Biochemist: A phenylalanine on a helix, amid leucines and charged side chains, marks this site on bacterial RecX, a regulator of RecA.

The target is: MTAKAAVNPVAAAFRFLAIRSHGISELKAKLKRKGFDDDAVISAVNHLIEIDAVNDERFAFEFAASRLRNKNWGPRKVAAELAARGVSQEIIGRVAGGVTHEREAELVKEALTKWFKKTACSTPLDRKAFAKAVRHLTGRGFGLDVTLDALRRLGDDEAS

The starting nanobody, numbered sequentially rather than by an antibody scheme, is: DVQLVESGGGLVQPGGSLRLSCAASESISSFRLMAWYRQGPGEQRELVAVILSDDSSDYADSVKGRFTISRDNAKNMVYLLMSNLRPEDTAVYYCNRYRREPWGQGTQVTVSS

Folding the sequences together gives this model.
Amino acid sequence: MTAKAAVNPVAAAFRFLAIRSHGISELKAKLKRKGFDDDAVISAVNHLIEIDAVNDERFAFEFAASRLRNKNWGPRKVAAELAARGVSQEIIGRVAGGVTHEREAELVKEALTKWFKKTACSTPLDRKAFAKAVRHLTGRGFGLDVTLDALRRLGDDEAS
Amino acid sequence: DVQLVESGGGLVQPGGSLRLSCAASESISSFRLMAWYRQGPGEQRELVAVILSDDSSDYADSVKGRFTISRDNAKNMVYLLMSNLRPEDTAVYYCNRYRREPWGQGTQVTVSS
């Protein structure tokens, strides 16, 4: 009863996890691409969940921290990308919803400062540049109200 | 400064629709944005919808897909079409140029069976 002894999906999974954190859905997909059958993948992933070697909530918090800090993403973009990676809406709600208004305001200020530097824009923005700035920040996943507040705080409310 | 007068509120059943209007005393075509806010009992004013100078719009998550902001520059009017209304939408609704004093009197929307 050792016909599958050469097949070791748990070892393959640990090699993937050694490189970086993975969500459950991604890990399953990678194991299937390695050629393991569905039953072997399910069994291996269930074992890794039981020993806490893979954990979607831990993955989601690490992913969010990286993207918020290093990519100038807002929480809505983090949420959308986690959903695309198969993370449950319950976990996404805790991770993205856990970003406080104050934290998001800091992040949007950083993103806006970078945008001004790249575009060589200065305040006060004309109507076209103002609309472009709003769309840029909301497209990066920042909330509308926090974006408008950030533009106002950078001295941009004088151009009506 | 700019005078903004809200109208169109009323009592409506859940699932119903209303269109709010905002009449401006000056040309709205020169503004960078126009917005609708609402304030429920004991709540702070919250942003509901915005329309930008390029006519692009955005919404609070709680109303997205149900509310539509629009404007008519020739009539100097801003509108909020509210569909599929819920009891949670009960509030006084205000239009504004993004949190600028003074606020108008607003228009009451009450969603109740």

Structural biologist: That phenylalanine is the target's F130. Every structure here is predicted, and every verdict on binding is computed from those structures rather than measured. Each step is compared with the parent, the best design so far.

Biochemist: What does Y to W at position 98, in CDR3, do?

Structural biologist: It underperforms in silico. Y98 hydrogen-bonds to the target's D145 and D149. Tryptophan still rests against L148 and R152 but loses those bonds, which suggests the hydroxyl matters.

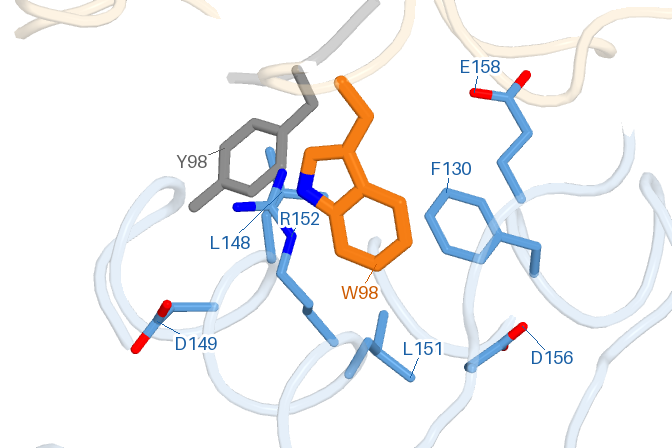
Y to W at position 98 near L148, D149 and R152, with the old side chain gray, the new orange and target residues blue. Here and below, any dashes link polar atoms that lie close in one sampled model; the discussion ignores those that don't recur across predictions.

Biochemist: And S to E at position 53, in CDR2?

Structural biologist: Predicted affinity decreases sharply. S53 hydrogen-bonds to the backbone of the target's R127, whereas the variant has no reliable pose. A longer, charged side chain may not fit that close approach.

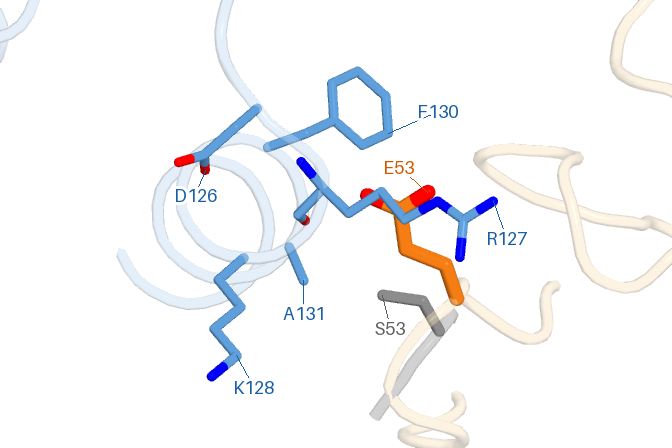
S to E at position 53, near R127 and K128.

Biochemist: What about R to T at position 32, in CDR1?

Structural biologist: That is inferior by the score. R32 reaches the target's L125 backbone, lies against R127, F130 and A159, and forms a salt bridge with D156. Threonine, short and neutral, keeps only F130.

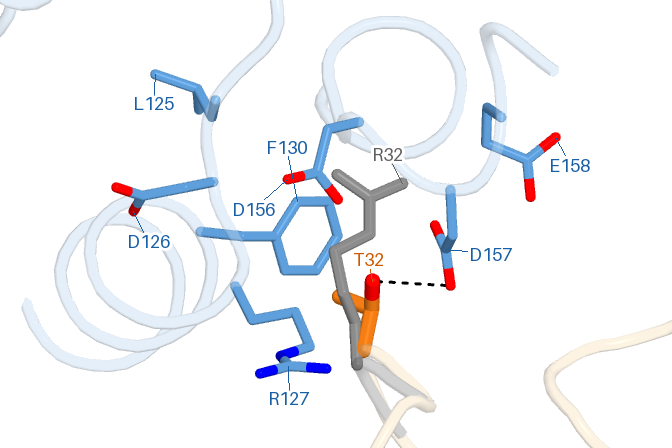
R to T at position 32, near L125, F130 and D156.

Biochemist: Suppose we combine S to L at position 30, L to F at position 33 and V to L at position 50?

Structural biologist: They are expected to hurt badly, and no trustworthy pose emerges. In CDR1, S30 grazes the target's R127 and L33 meets F130 and L148; V50 in CDR2 meets L144. Extra bulk may crowd this hydrophobic patch, though no single mutation can be blamed.

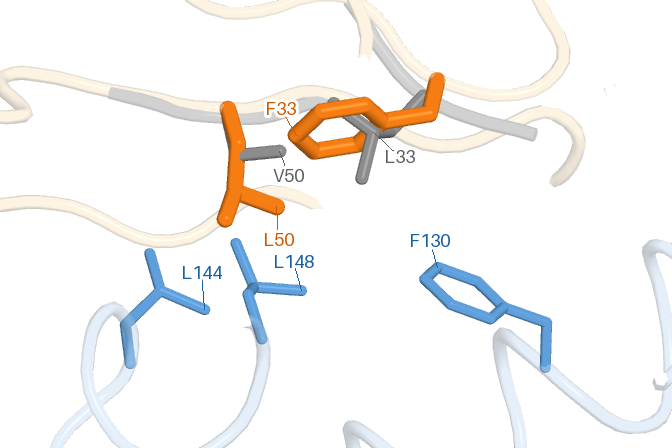
L to F at position 33 and V to L at position 50, laid onto the parent's pose near F130, L144 and L148.

Biochemist: How does S to Y at position 30 fare?

Structural biologist: Predicted affinity is about unchanged, so the parent stays. A glancing contact with the target's R127 becomes a backbone hydrogen bond, which needs no aromatic ring.

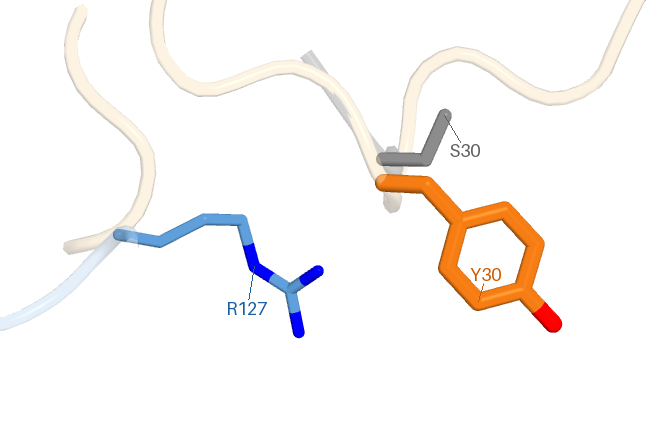
S to Y at position 30, beside R127.

Biochemist: And R to S at position 32?

Structural biologist: It underperforms in silico. Like threonine, serine touches only the target's F130, giving up L125 and D156. Length, positive charge or both seem to count here.

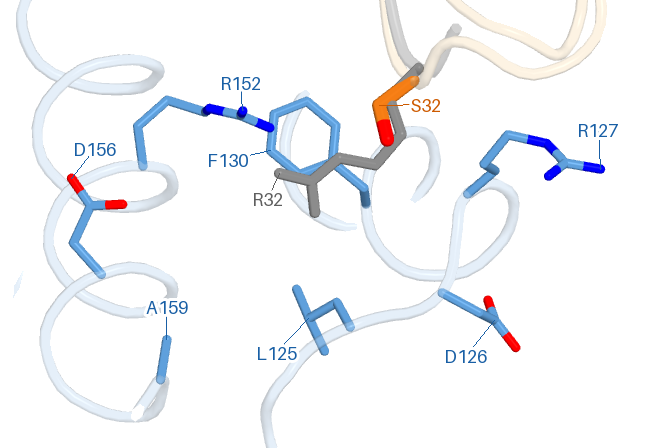
R to S at position 32, near L125, F130 and D156.

Biochemist: What comes of F to Q at position 31, R to K at position 32 and D to L at position 58?

Structural biologist: Predicted affinity increases, making this the parent. Position 31 in CDR1 skims the target's R127 either way. K32 retains L125, R127 and F130 and gains E158, but drops A159 and the D156 salt bridge. In CDR2, leucine replaces an acid against L144, plausibly a better hydrophobic match, though the three share the credit.

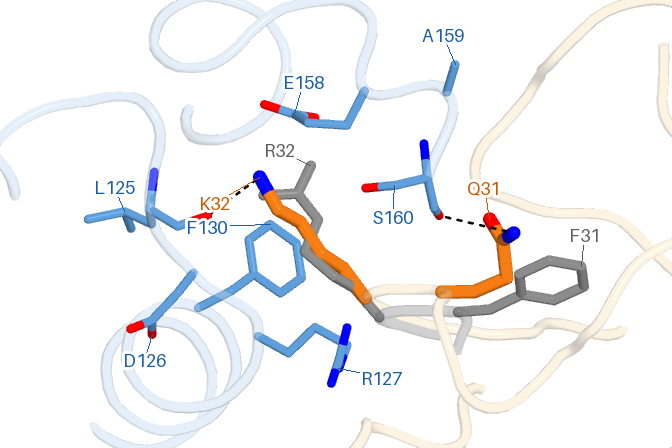
R to K at position 32 and F to Q at position 31, near L125, R127, F130 and E158.

Biochemist: From there, Q to D at position 31, L to V at position 58 and Y to E at position 98?

Structural biologist: The set is inferior by the score. D31 stays peripheral, and V58 touches the target's T138 as well as L144. E98 loses tyrosine's bonds to D145 and its contacts with L148 and D149. An acid among acids is a likely, but not isolated, cause.

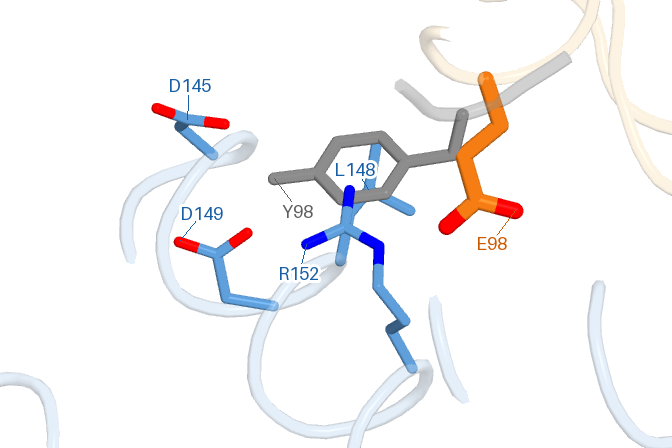
Y to E at position 98, near D145, D149 and R152.

Biochemist: How about S to G at position 29, K to T at position 32 and L to T at position 52?

Structural biologist: They underperform heavily in silico, with no dependable pose. S29 in CDR1 only brushes the target's R127, while L52 in CDR2 covers A131 and V134. Shortening K32 probably costs again, and a polar threonine at 52 may add to that.

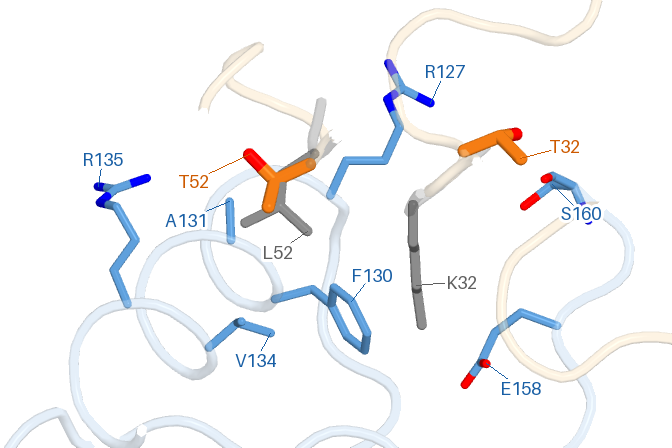
K to T at position 32 and L to T at position 52, laid onto the parent's pose near F130, A131 and V134.

Biochemist: What does E to G at position 101, in CDR3, do?

Structural biologist: It outperforms the parent in silico and is carried forward. Neither residue contacts the target consistently, so the effect looks indirect, perhaps through loop flexibility. The binder's Y98 leaves the target's L148 for F130 and gains hydrogen bonds with R152 and D156, while its neighbour R99 loses a salt bridge to D145.

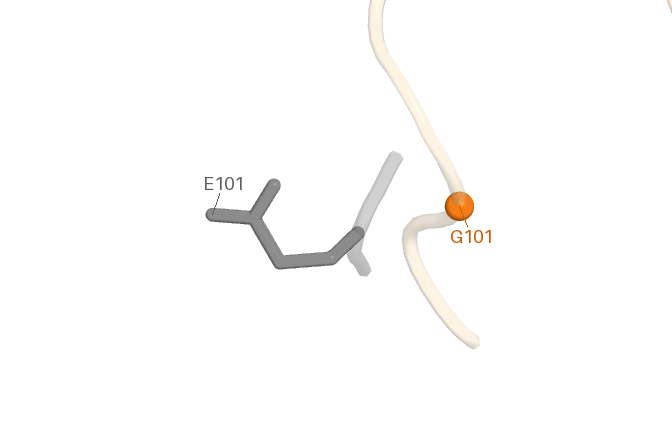
E to G at position 101, with no target residue close enough to draw.

Biochemist: And S to N at position 56, in CDR2?

Structural biologist: Predicted affinity decreases steeply. Serine hardly reaches the target's R135; asparagine presses against it, and the pose shifts. The binder's R100 gains a salt bridge to D157, but Y98 loses hydrogen bonds with R152 and D156. There may be little room at 56.

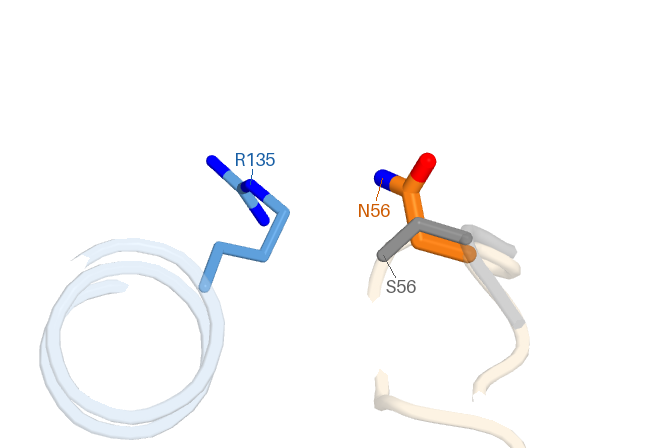
S to N at position 56, beside R135.

Biochemist: What about S to K at position 29?

Structural biologist: It is level with the parent by the score, and is not kept. The backbone hydrogen bond that S29 makes to the target's R127 fades, while K32 gains a bond to the D157 backbone and Y98 meets E158.

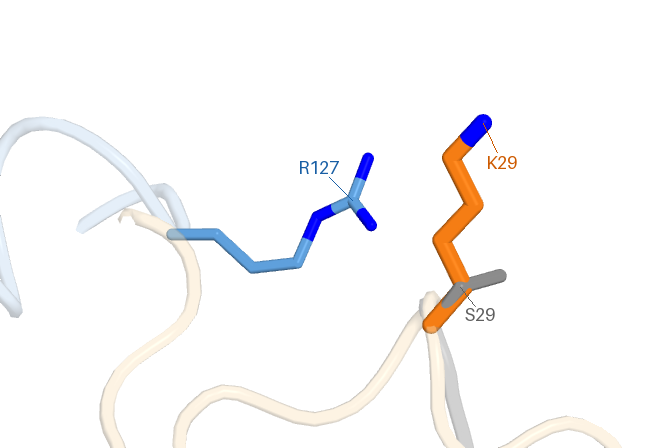
S to K at position 29, beside R127.

Biochemist: And S to Q at position 29?

Structural biologist: Again predicted affinity holds steady, and the parent stands. Glutamine also gives up the bond to the target's R127, while Y98 picks up D157. That bond appears dispensable.

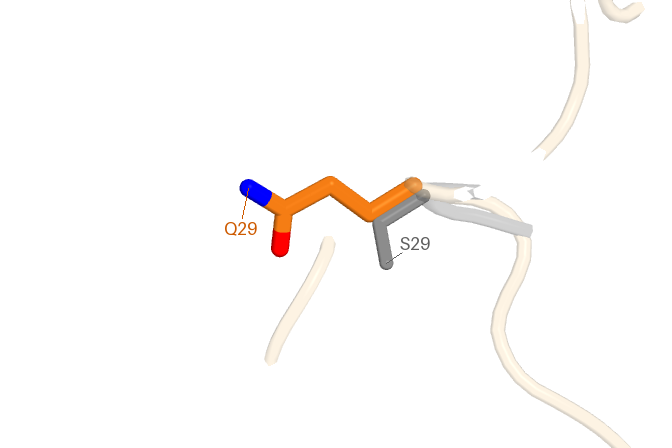
S to Q at position 29, with no target residue close enough to draw.

Biochemist: How does R to D at position 100, in CDR3, fare?

Structural biologist: It is expected to hurt. R100 sits near the target's R152, a like charge, but aspartate scarcely engages that arginine. Meanwhile K32 loses the salt bridge it has with D156 in this parent, and Y98 loses contacts there too. A new acid may unsettle binding at this acidic loop.

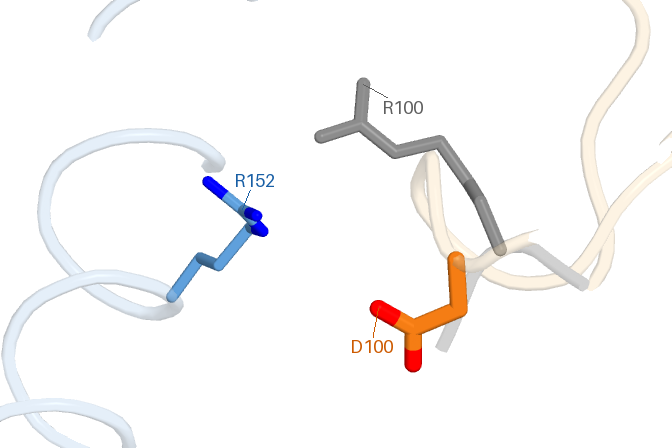
R to D at position 100, beside R152.

Biochemist: Take S to G at position 29, L to Y at position 33 and Y to H at position 98.

Structural biologist: That is far inferior by the score. G29 loses the bond to the target's R127, and Y33 still meets F130 and L148. H98 abandons F130 and D156 and only grazes R152, although R99 regains D145. Losing Y98 is the likeliest cause, but the mutations are not separated.

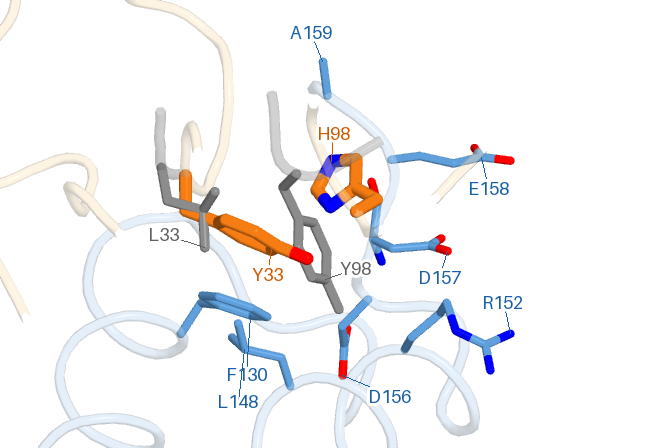
Y to H at position 98 and L to Y at position 33, near F130, L148, R152 and D156.

Biochemist: What of K to T at position 32, D to E at position 54 and R to N at position 99?

Structural biologist: Predicted affinity decreases greatly, and the pose is unresolved. Threonine removes the long K32 side chain, and glutamate may disturb the CDR2 salt bridge from D54 to the target's R135. R99 has only faint contacts to lose. Their shares are unknown.

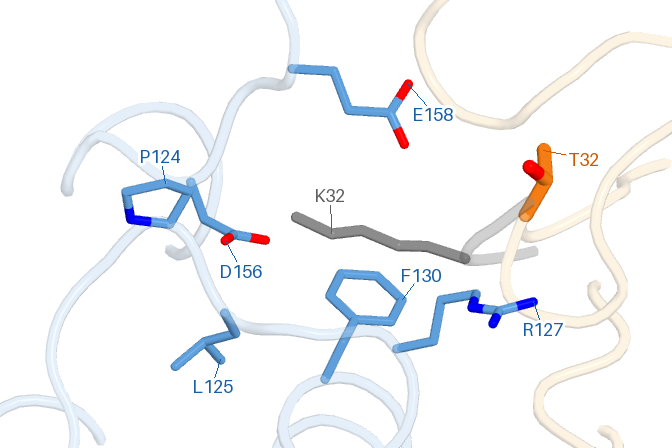
K to T at position 32, laid onto the parent's pose near L125, F130 and D156.

Biochemist: And K to V at position 32, D to Y at position 54 and L to F at position 58?

Structural biologist: They underperform by a wide margin in silico. The salt bridges to the target's D156 and R135 both vanish, and the pose moves. F58 spreads over A131, V134, R135 and L144, but that added packing apparently cannot compensate.

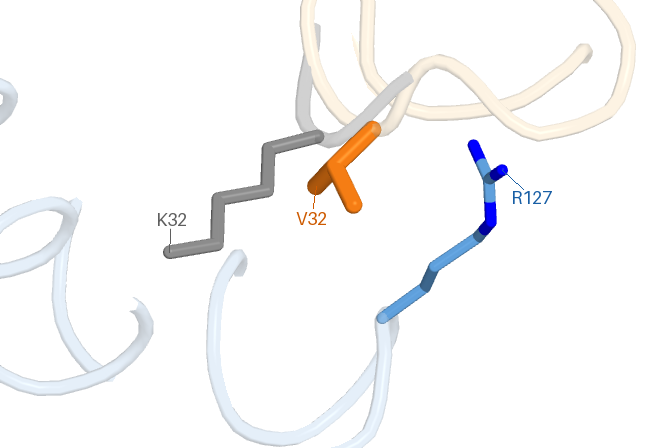
K to V at position 32 beside R127, with the parent laid onto the new pose.

Biochemist: What about R to N at position 99 alone?

Structural biologist: It is expected to hurt. Arginine skims the target's D157 and A159, asparagine skims R152, and Y98 loses packing against D156. Such faint contacts explain little; the positive charge may suit the acidic surroundings.

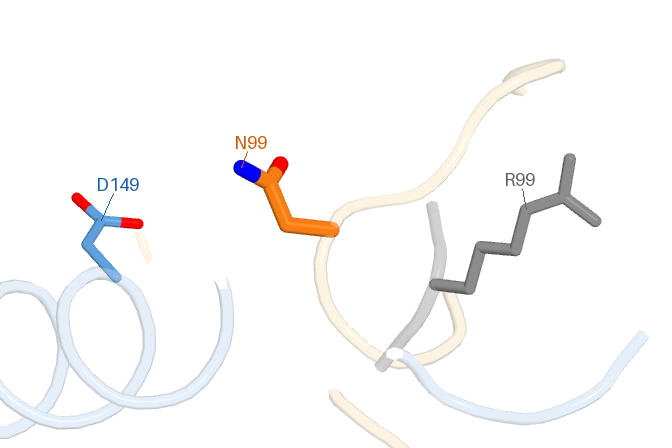
R to N at position 99 near D149, with the parent laid onto the new pose.

Biochemist: Which design comes out best overall?

Structural biologist: The one carrying Q31, K32, L58 and G101. It is far superior to the start by the score, with a moderately confident predicted interface.

Its sequence is: DVQLVESGGGLVQPGGSLRLSCAASESISSQKLMAWYRQGPGEQRELVAVILSDDSSLYADSVKGRFTISRDNAKNMVYLLMSNLRPEDTAVYYCNRYRRGPWGQGTQVTVSS

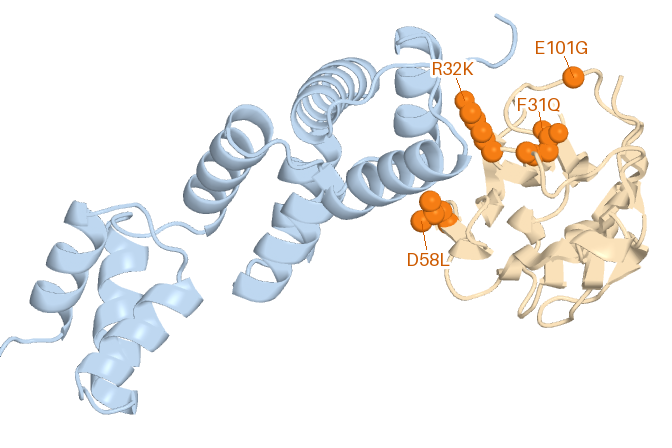
The final complex, target pale blue and binder pale orange, with side chains that differ from the start as orange spheres.

Biochemist: So what does this target want from a binder?

Structural biologist: The predictions favor a long, positive side chain at 32, reaching the target's L125, F130 and D156, and tyrosine at 98, between F130, R152 and D156. Aliphatic residues at 33, 47, 50, 52 and 58 cover the hydrophobic surface from F130 to L148, while D54 and D61 pair with the target's R135 and R76, though none of these is tested alone. The predictions also favor serines at 53 and 56, arginines at 99 and 100, and glycine at 101; positions 29 and 30 look tolerant. They argue against shortening 32, replacing Y98, enlarging 53 or 56, and adding acids to CDR3.